The target was the Fe2OG dioxygenase domain-containing protein from Physcomitrium patens.

Target sequence: MRFNFYPTCPCSDKVWGLIAHRDPCMLTILQQDSVGGLQIQTNGQWLGVATVPFSLVVNVGDMLKAMSNGRFQSMLHRVVTNSSKQRLSMAYFCNTTSDAMIGVAPALITKDRPAEYRPFGYAEYSCMPFHPSDLTSIHEYRPHRLDSYKIMPTDSVSE

Starting minibinder sequence: MKKLVVFEFDGDGTRFFIFFYLDGDDIYLVIEIEFDGNKFIIVLEYREDDEDPGFAAVIPDPDDDLVLYLSKDGKEFDVNDLKLPLS

Here is the predicted structure of the unmutated complex.
Amino acid sequence: MRFNFYPTCPCSDKVWGLIAHRDPCMLTILQQDSVGGLQIQTNGQWLGVATVPFSLVVNVGDMLKAMSNGRFQSMLHRVVTNSSKQRLSMAYFCNTTSDAMIGVAPALITKDRPAEYRPFGYAEYSCMPFHPSDLTSIHEYRPHRLDSYKIMPTDSVSE
Amino acid sequence: MKKLVVFEFDGDGTRFFIFFYLDGDDIYLVIEIEFDGNKFIIVLEYREDDEDPGFAAVIPDPDDDLVLYLSKDGKEFDVNDLKLPLS
């Protein structure tokens, strides 16, 4: 399976860092300034990401989570701006082509770990409108957009 | 050992190569980036524990050595110790 990379404009994503979200792409590579404010959610808690000079922050996106059969997580993250001046960051989004079909990598499907996701088109997924309920204050319990493509356990029982 | 390429781009002085690397029961997400004469190799190890392996902060060594953090426990290691096919 092979996907092409199309870089998007980094400047358009600086505003998104204020609201908690998951990245719909394959991978995000972020270079942040010394101001900081990036937080990730793990185990129901928001943890700050330290600013280290010359460091890169790497986030797994929804596509790699699906391809990995849920092994690598697309983490909920946000930017908190209350500590200093306006934060500047540069983000590189690794996207597949719009006509790509996304599915669990076959070698990662085992008898003990059947496919969790139905195949889907990247264009369909990336064009999904942002759901207003994604802006609720209960971020740790928000439905993942990938949940619409999950195979129910009884649906996955086959030979 | 098996290498499952999920993304490949090579053009305009930039190279991205993303693959799953399977070594027995071990599963790695490997990201090779070559940009502006610098090479970065980022490795995320999957583990079955409660930690969330979807995040890493990488500190490139200015002397061309790669320093990787695995986000789940923040350990730093030399990528060469993983015996990955890095080129």
């Amino acid at each position: 399976m092979r996907f092409n990379f199309y870089p998007t404009c980094p400047c358009s994503d600086k505003v998104w860092g204020l609201i908690a979200h998951r990245d719909p792409c394959m991978l995000t590579i972020l270079q942040q300034d010394s101001v900081g404010g990036l937080q990730i959610q793990t185990n129901g808690q928001w943890l700050g990401v330290a600013t280290v000079p010359f460091s890169l922050v790497v986030n797994v996106g929804d596509m790699l989570k699906a391809m990995s059969n849920g092994r690598f997580q697309s983490m909920l993250h946000r930017v908190v701006t209350n500590s200093s001046k306006q934060r500047l960051s540069m983000a590189y989004f690794c996207n597949t082509t719009s006509d790509a079909m996304i599915g669990v990598a076959p070698a990662l499907i085992t008898k003990d770990r059947p496919a969790e996701y139905r195949p889907f088109g990247y264009a369909e997924y990336s064009c999904m409108p942002f759901h207003p309920s994604d802006l609720t204050s209960i971020h740790e319990y928000r439905p993942h957009r990938l949940d619409s493509y999950k195979i129910m356990p009884t649906d996955s029982v086959s030979e | 050992m098996k290498k499952l390429v999920v993304f490949e781009f090579d053009g305009d002085g930039t190279r991205f190569f993303i693959f799953f690397y399977l070594d027995g029961d071990d599963i790695y997400l490997v990201i090779e980036i070559e940009f502006d004469g610098n090479k970065f190799i980022i490795v995320l190890e999957y583990r079955e524990d409660d930690e969330d392996p979807g995040f890493a902060a990488v500190i490139p060594d200015p002397d061309d050595d790669l320093v990787l953090y695995l986000s789940k426990d923040g350990k730093e290691f030399d990528v060469n110790d993983l015996k990955l096919p890095l080129s």

All structures and outcomes described here came from computation, and none was measured in an experiment.

Round 1 made the substitution p.Glu48Asp in the binder and was predicted to be harmless. This loop position had no stable contact with the target as either glutamate or aspartate, so shortening the side chain while keeping its charge probably disturbed little. The starting design remained the baseline, the best design so far.

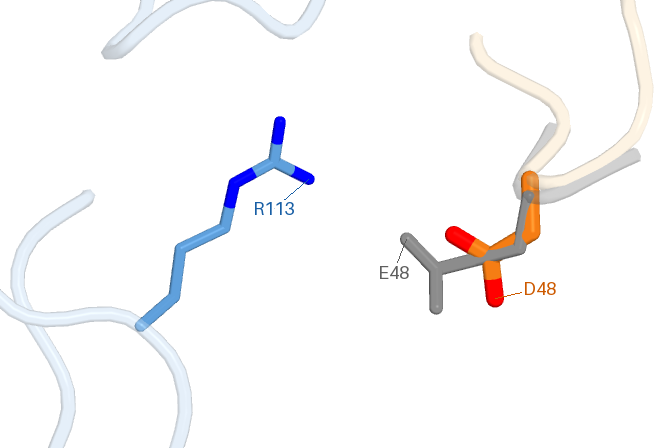
The p.Glu48Asp site near target Arg113, with the old side chain in gray, the new one in orange and the target in blue. Only one of the repeated predictions is pictured each time, with dashes for its possible hydrogen bonds; the discussion ignores those that don't recur across predictions.

Round 2 tried p.Phe7Leu + p.Tyr46Leu, and predicted affinity decreased. In the baseline, binder Phe7 on strand 1 lay against target Met26, while the binder's loop residue Tyr46 rested on target Arg71 and Phe72 and hydrogen-bonded to target Arg113. The variant could not be placed reliably on the target. Leucine offers neither an aromatic face nor a hydroxyl, so either substitution could have been responsible, and both were dropped.

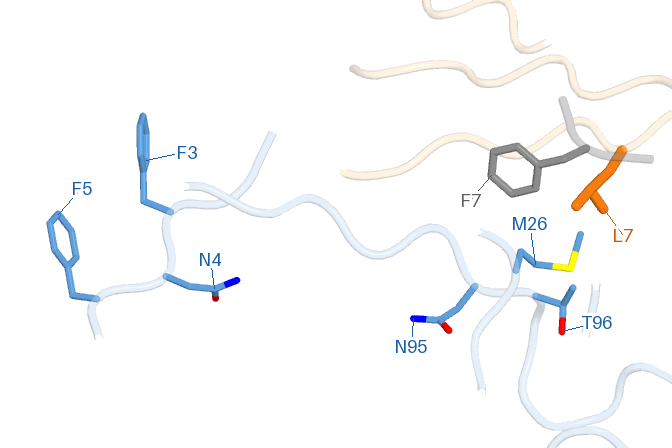
The p.Phe7Leu site with target Phe3, Phe5, Met26 and Asn95.

In round 3, p.Val5Ile left predicted affinity about the same. Neither side chain at this strand 1 position engaged the target consistently, which suggests that the extra carbon had nothing to meet. The baseline kept valine.

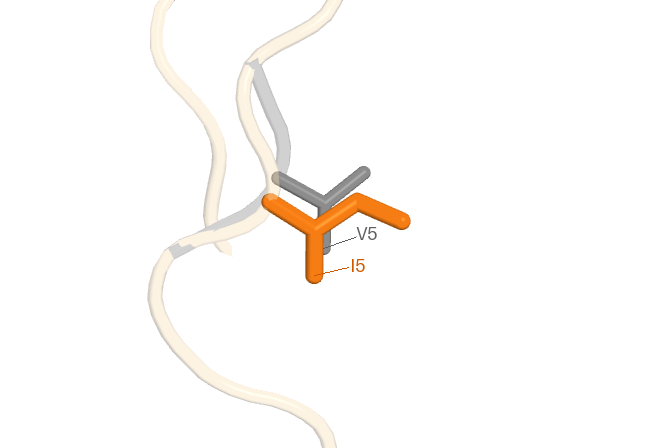
The p.Val5Ile site, with no target residue close enough to draw.

Round 4 combined p.Leu29Asn + p.Phe55Glu and was predicted to destabilize the complex severely. Binder Leu29 on strand 3 had nestled against target Leu64 and Phe72, and binder Phe55 on strand 5 had covered target Ile40, Val49, Val57 and Asn59. No trustworthy arrangement of the complex emerged afterwards. Burying an amide or a charge against largely nonpolar surfaces strips away water without replacing its hydrogen bonds, a plausible cost at either site. The pair was discarded.

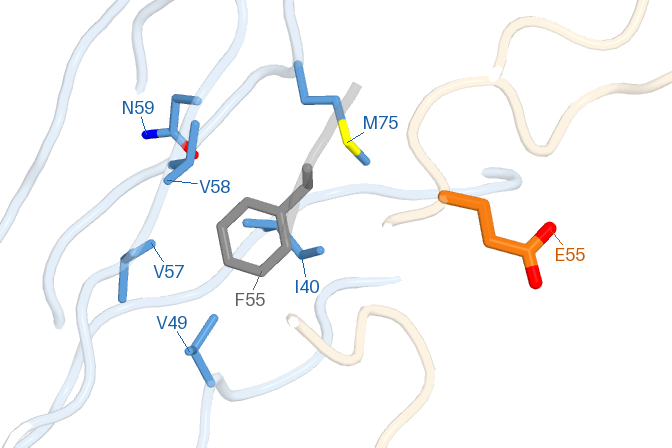
The p.Phe55Glu site, overlaid on the earlier design's pose, with target Ile40, Val49, Val57 and Asn59.

Round 5, p.Phe16His + p.Phe20Leu, was predicted to impair binding. On binder strand 2, Phe16 had contacted target Ile29 and Cys94, whereas His16 leaned on target Tyr92 and hydrogen-bonded to it. Further along that strand, Phe20 had spanned target Met67, Ser68, Phe72, Ala105 and Leu108, of which leucine reached only Ser68 and Phe72. Binder Tyr46 also lost its hydrogen bond to target Arg113. Thinner packing at position 20 was a reasonable suspect, though this round could not separate the two substitutions. Neither was kept.

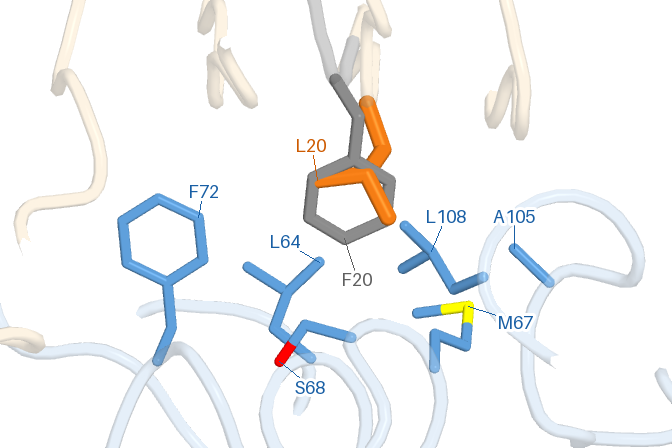
The p.Phe20Leu site among target Met67, Ser68, Phe72, Ala105 and Leu108.

With p.Tyr28Phe + p.Leu29Ile in round 6, predicted affinity decreased sharply. On binder strand 3, Tyr28 had only grazed target Phe72, while Leu29 sat against target Leu64 and Phe72. The variant's position on the target was too uncertain for its contacts to be read. Isoleucine branches closer to the backbone than leucine and may have fitted poorly, but the lost tyrosine hydroxyl could also have mattered. Conservative as they looked, both substitutions were rejected.

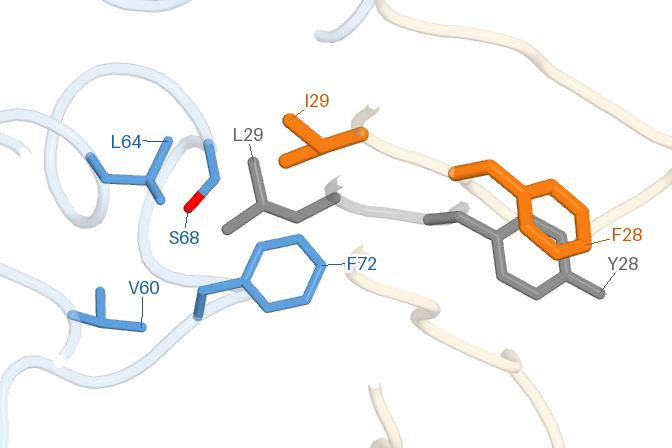
The p.Tyr28Phe + p.Leu29Ile sites beside target Val60, Leu64, Ser68 and Phe72.

Round 7 introduced p.Phe55Ile, which was predicted to be harmless. Isoleucine gave up the contact with target Val49 but preserved those with Ile40, Val57 and Asn59. This patch therefore seemed to accept a sizeable hydrophobic side chain without requiring a ring. With no clear gain, the baseline retained Phe55.

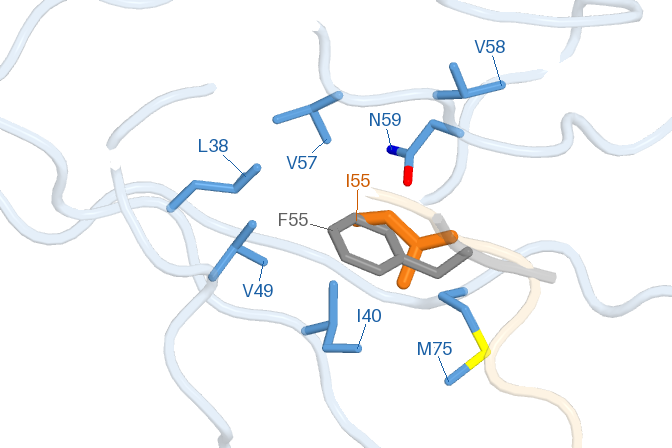
The p.Phe55Ile site with target Ile40, Val49, Val57 and Asn59.

In round 8, p.Leu44Phe was predicted to improve binding. Leucine on binder strand 4 had contacted target Phe72, and phenylalanine reached target Val58 as well. Elsewhere, binder Ile18 gained contact with target Leu27 and binder Ile27 with target Phe72, while binder Phe20 lost target Ala105. The larger ring probably filled this hydrophobic part of the interface more completely. This variant became the baseline.

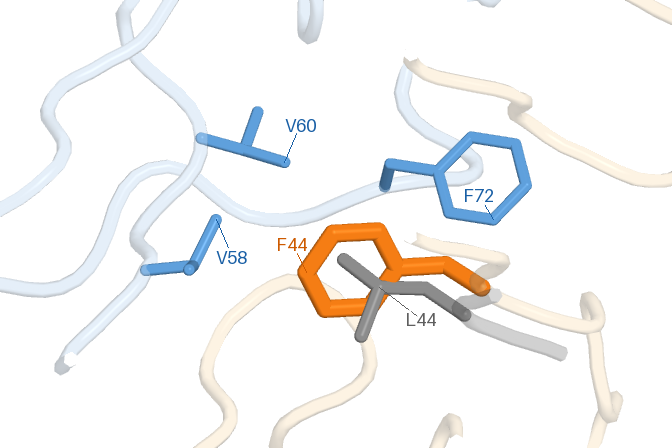
The p.Leu44Phe site next to target Val58, Val60 and Phe72.

Round 9 paired p.Phe16Val + p.Ala57Leu, and predicted affinity increased. Binder position 16 went from packing against target Ile29 and Cys94 to merely brushing target Phe5 and Cys94. On binder strand 5, Ala57 had lightly touched target Leu56 and Val57, and leucine extended such glancing contacts to Val49, Ala50, Val52 and Ser55. Binder Leu22 also lost contact with target Ala107. These changes did not readily explain the gain, and neither substitution could be credited alone. Both entered the baseline.

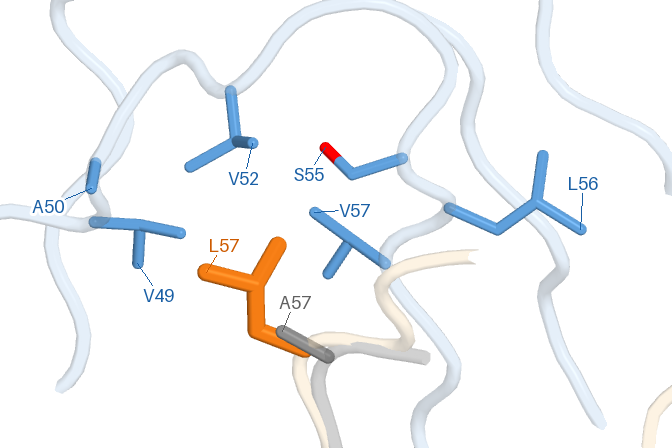
The p.Ala57Leu site with target Val49, Ala50, Val52, Ser55, Leu56 and Val57.

Round 10 tested p.Pro53Asn and was predicted to stabilize the complex. In the baseline, this binder loop proline only skimmed target Met75. Asparagine formed a hydrogen bond to the backbone of target Arg71 and settled against target Phe72. The benefit may have come from these contacts or from freeing the loop of proline's backbone constraint. The substitution was carried forward.

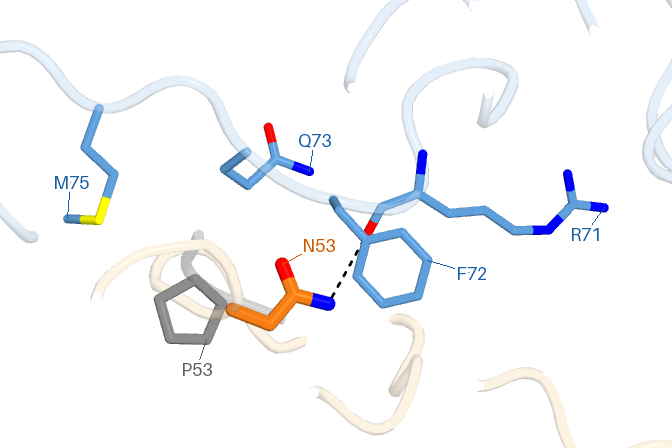
The p.Pro53Asn site alongside target Arg71, Phe72, Gln73 and Met75.

In round 11, p.Val16Tyr + p.Asp52Tyr was predicted to be harmful. Binder Tyr16 pressed on target Cys94, which valine had hardly reached. In the binder loop, Asp52 had hydrogen-bonded to target Thr42 and contacted Met75, whereas tyrosine lay against target Ile40, Thr42 and Leu47 without that bond. Packing shifted elsewhere too: binder Ile42 and Phe44 picked up target Val58, while binder Phe7, Ile18 and Ile33 lost target Cys94, Leu27 and Ile29, respectively. The added bulk or the missing hydrogen bond may have outweighed the new contacts, and the baseline stood.

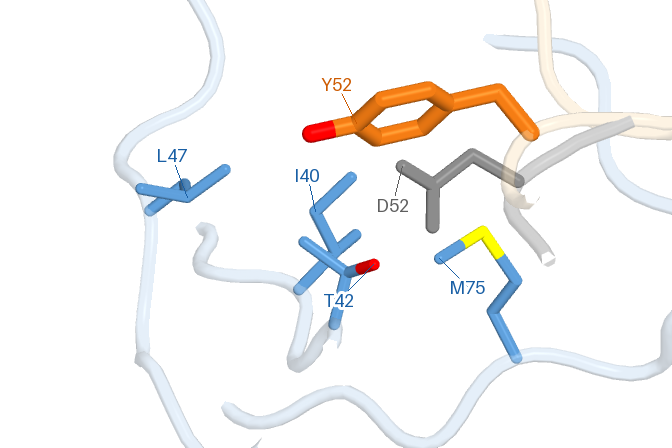
The p.Asp52Tyr site with target Ile40, Thr42, Leu47 and Met75.

Round 12, p.Asp12Glu, was predicted to be neutral for binding. Neither acidic residue in this binder loop made lasting contact with the target, so the longer side chain presumably had little to offer. It was not adopted.

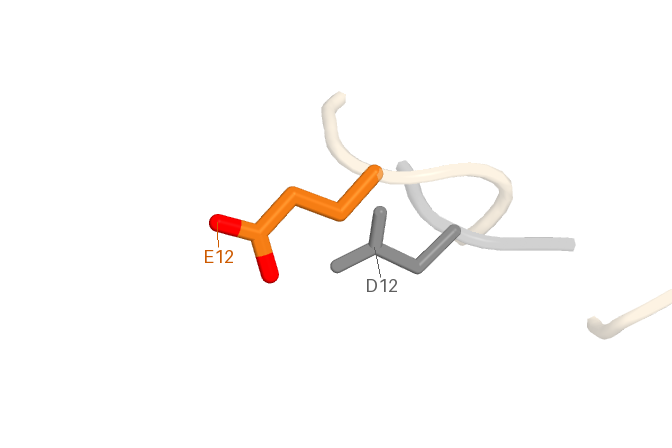
The p.Asp12Glu site, with no target residue within drawing distance.

Round 13 made p.Phe20Val, and predicted affinity decreased. The binder's ring had bridged target Met67, Ser68, Phe72 and Leu108, but valine scarcely reached Leu108, and binder Leu22 lost its own contact with that target residue. Because this substitution came alone, it strengthened the inference from round 5 that position 20 needed a large side chain to cover this mostly helical surface. Phenylalanine stayed.

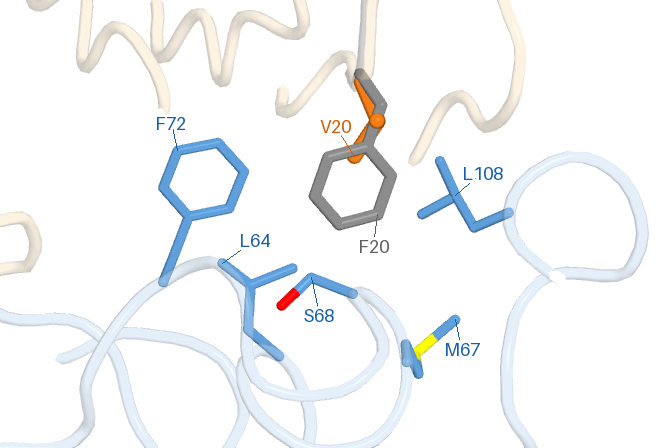
The p.Phe20Val site among target Leu64, Met67, Ser68, Phe72 and Leu108.

In round 14, p.Gly11Ser + p.Leu57Gln was predicted to be harmless. Binder position 11 on strand 1 had no persistent target contact before or after. Binder Gln57 replaced leucine's light touches with hydrogen bonds to target Ser55 and the backbone of Ala50, plus packing against Ser55 and Val57. Meanwhile, binder Phe55 lost target Asn59. The new bonds may only have repaid the cost of removing water from the amide, and the baseline was unchanged.

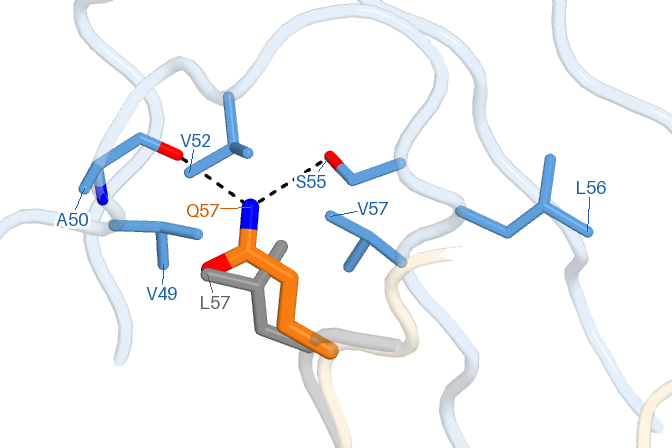
The p.Leu57Gln site near target Ala50, Ser55 and Val57.

Round 15 tried p.Phe9Met, with little change in predicted affinity. Neither residue at this strand 1 position held a steady contact with the target. Binder Phe55 again lost target Asn59, which suggested that this contact was dispensable. The baseline kept Phe9.

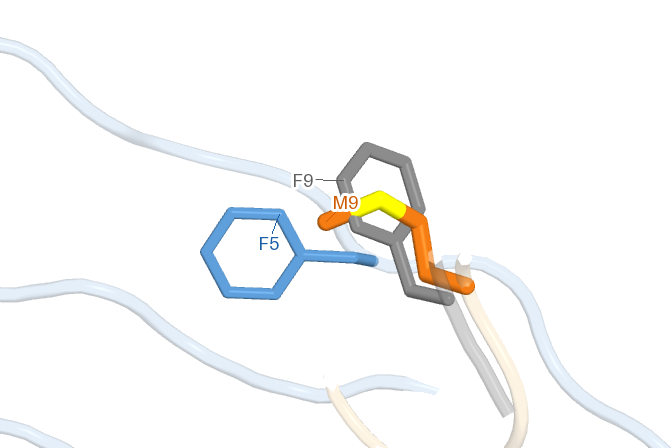
The p.Phe9Met site beside target Phe5.

Round 16 combined p.Asn38Lys + p.Leu57Gln and was predicted neither to improve nor to impair binding. Binder position 38 on strand 4 found no regular partner on the target, with or without the positive charge. Binder Gln57 again hydrogen-bonded to target Ser55 and the Ala50 backbone, and binder Phe55 again let go of target Asn59. As in round 14, extra hydrogen bonds brought no evident advantage, so the pair was set aside.

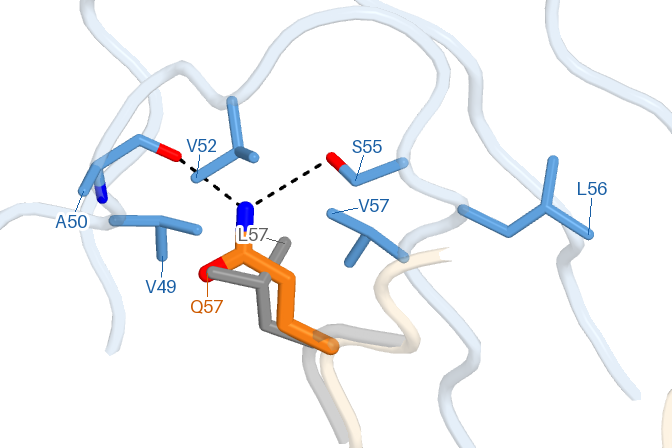
The p.Leu57Gln site with target Val49, Ala50, Val52, Ser55, Leu56 and Val57.

In round 17, p.Ile27Val was predicted to be harmless. The smaller side chain on binder strand 3 still met target Arg71, Phe72 and Leu108. Binder Val6 gained target Met26, while binder Asn53 lost its hydrogen bond to the target Arg71 backbone, a hint that this bond alone might not explain round 10. Isoleucine was retained.

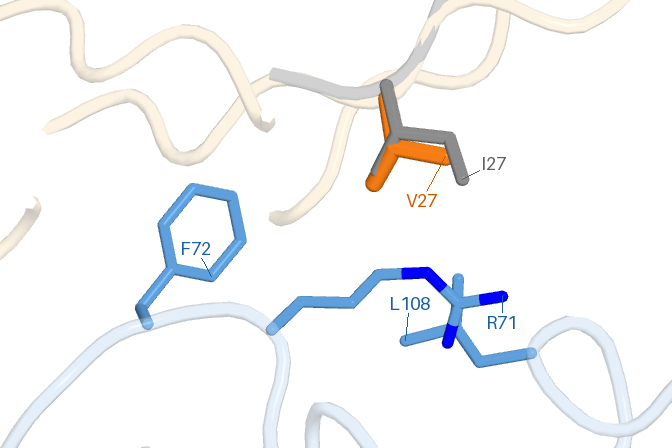
The p.Ile27Val site against target Arg71, Phe72 and Leu108.

Round 18 introduced p.Ile18Tyr + p.Phe35His, which was predicted to destabilize the complex. Binder Ile18 on strand 2 had contacted target Leu27 and Leu64. Tyrosine kept Leu64, traded Leu27 for target Met26, Cys94 and Asn95, and hydrogen-bonded to the Asn95 backbone. Binder Phe35 on strand 3 had rested on target Gln31 and Tyr92, whereas histidine only brushed target Phe3 and Asn4. Despite some gains elsewhere, binder Phe7 lost target Met26 and Cys94, and binder Ile33 lost target Ile29. Either substitution may have disrupted the existing hydrophobic packing, and neither was kept.

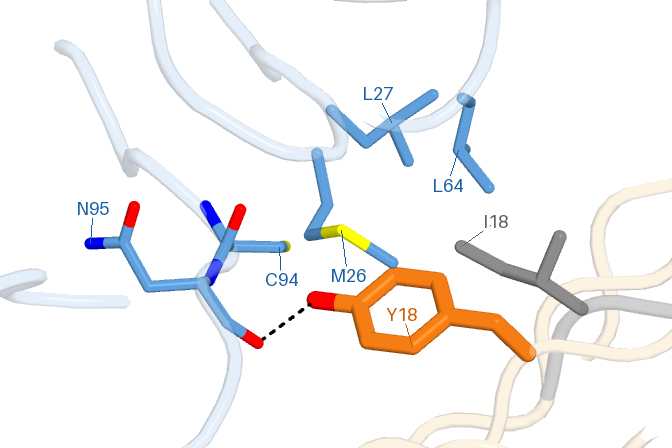
The p.Ile18Tyr site with target Met26, Leu27, Leu64, Cys94 and Asn95.

The best design overall was the baseline set in round 10, carrying p.Phe16Val + p.Leu44Phe + p.Pro53Asn + p.Ala57Leu. It was predicted to bind far better than the starting design, and its interface was modelled with confidence.

Final sequence: MKKLVVFEFDGDGTRVFIFFYLDGDDIYLVIEIEFDGNKFIIVFEYREDDEDNGFALVIPDPDDDLVLYLSKDGKEFDVNDLKLPLS

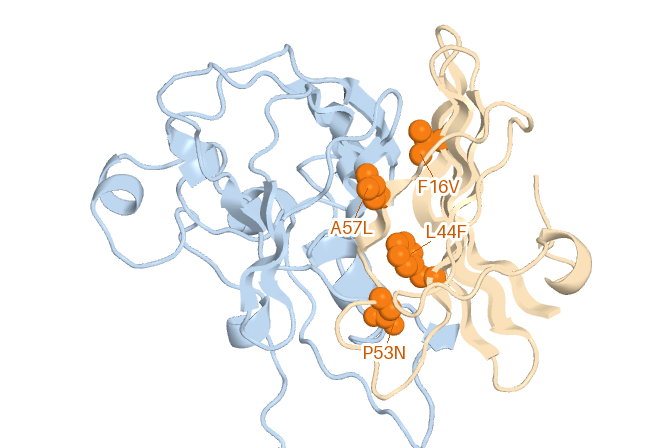
The whole final complex, with the target in pale blue, the binder in pale orange and side chains that differ from the start as orange spheres.

Taken together, the predictions favored a broad hydrophobic binder face, edged by backbone hydrogen bonds from binder Gly54, Ala56 and Val58 to target Val60, Val58 and Leu56, respectively. Target Phe72 was the hub. Around it, the preferred binder had large aromatic rings at 20 and 44, isoleucine or valine at 27 and asparagine at 53, and it retained Leu29 and Tyr46, the latter bonded to target Arg113. Binder position 55 accepted phenylalanine or isoleucine. Valine at 16 and leucine at 57 helped as a pair, and glutamine was also tolerated at 57.

The predictions argued against shrinking binder Phe20 and, most strongly, against both pairs that replaced binder Leu29. Also on paired evidence only, they disfavored removing the binder's rings at 7 and 46, placing a charge at 55, introducing tyrosine at 16, 18 or 52, and putting histidine at 35. Substitutions at positions without steady target contact offered no predicted gain.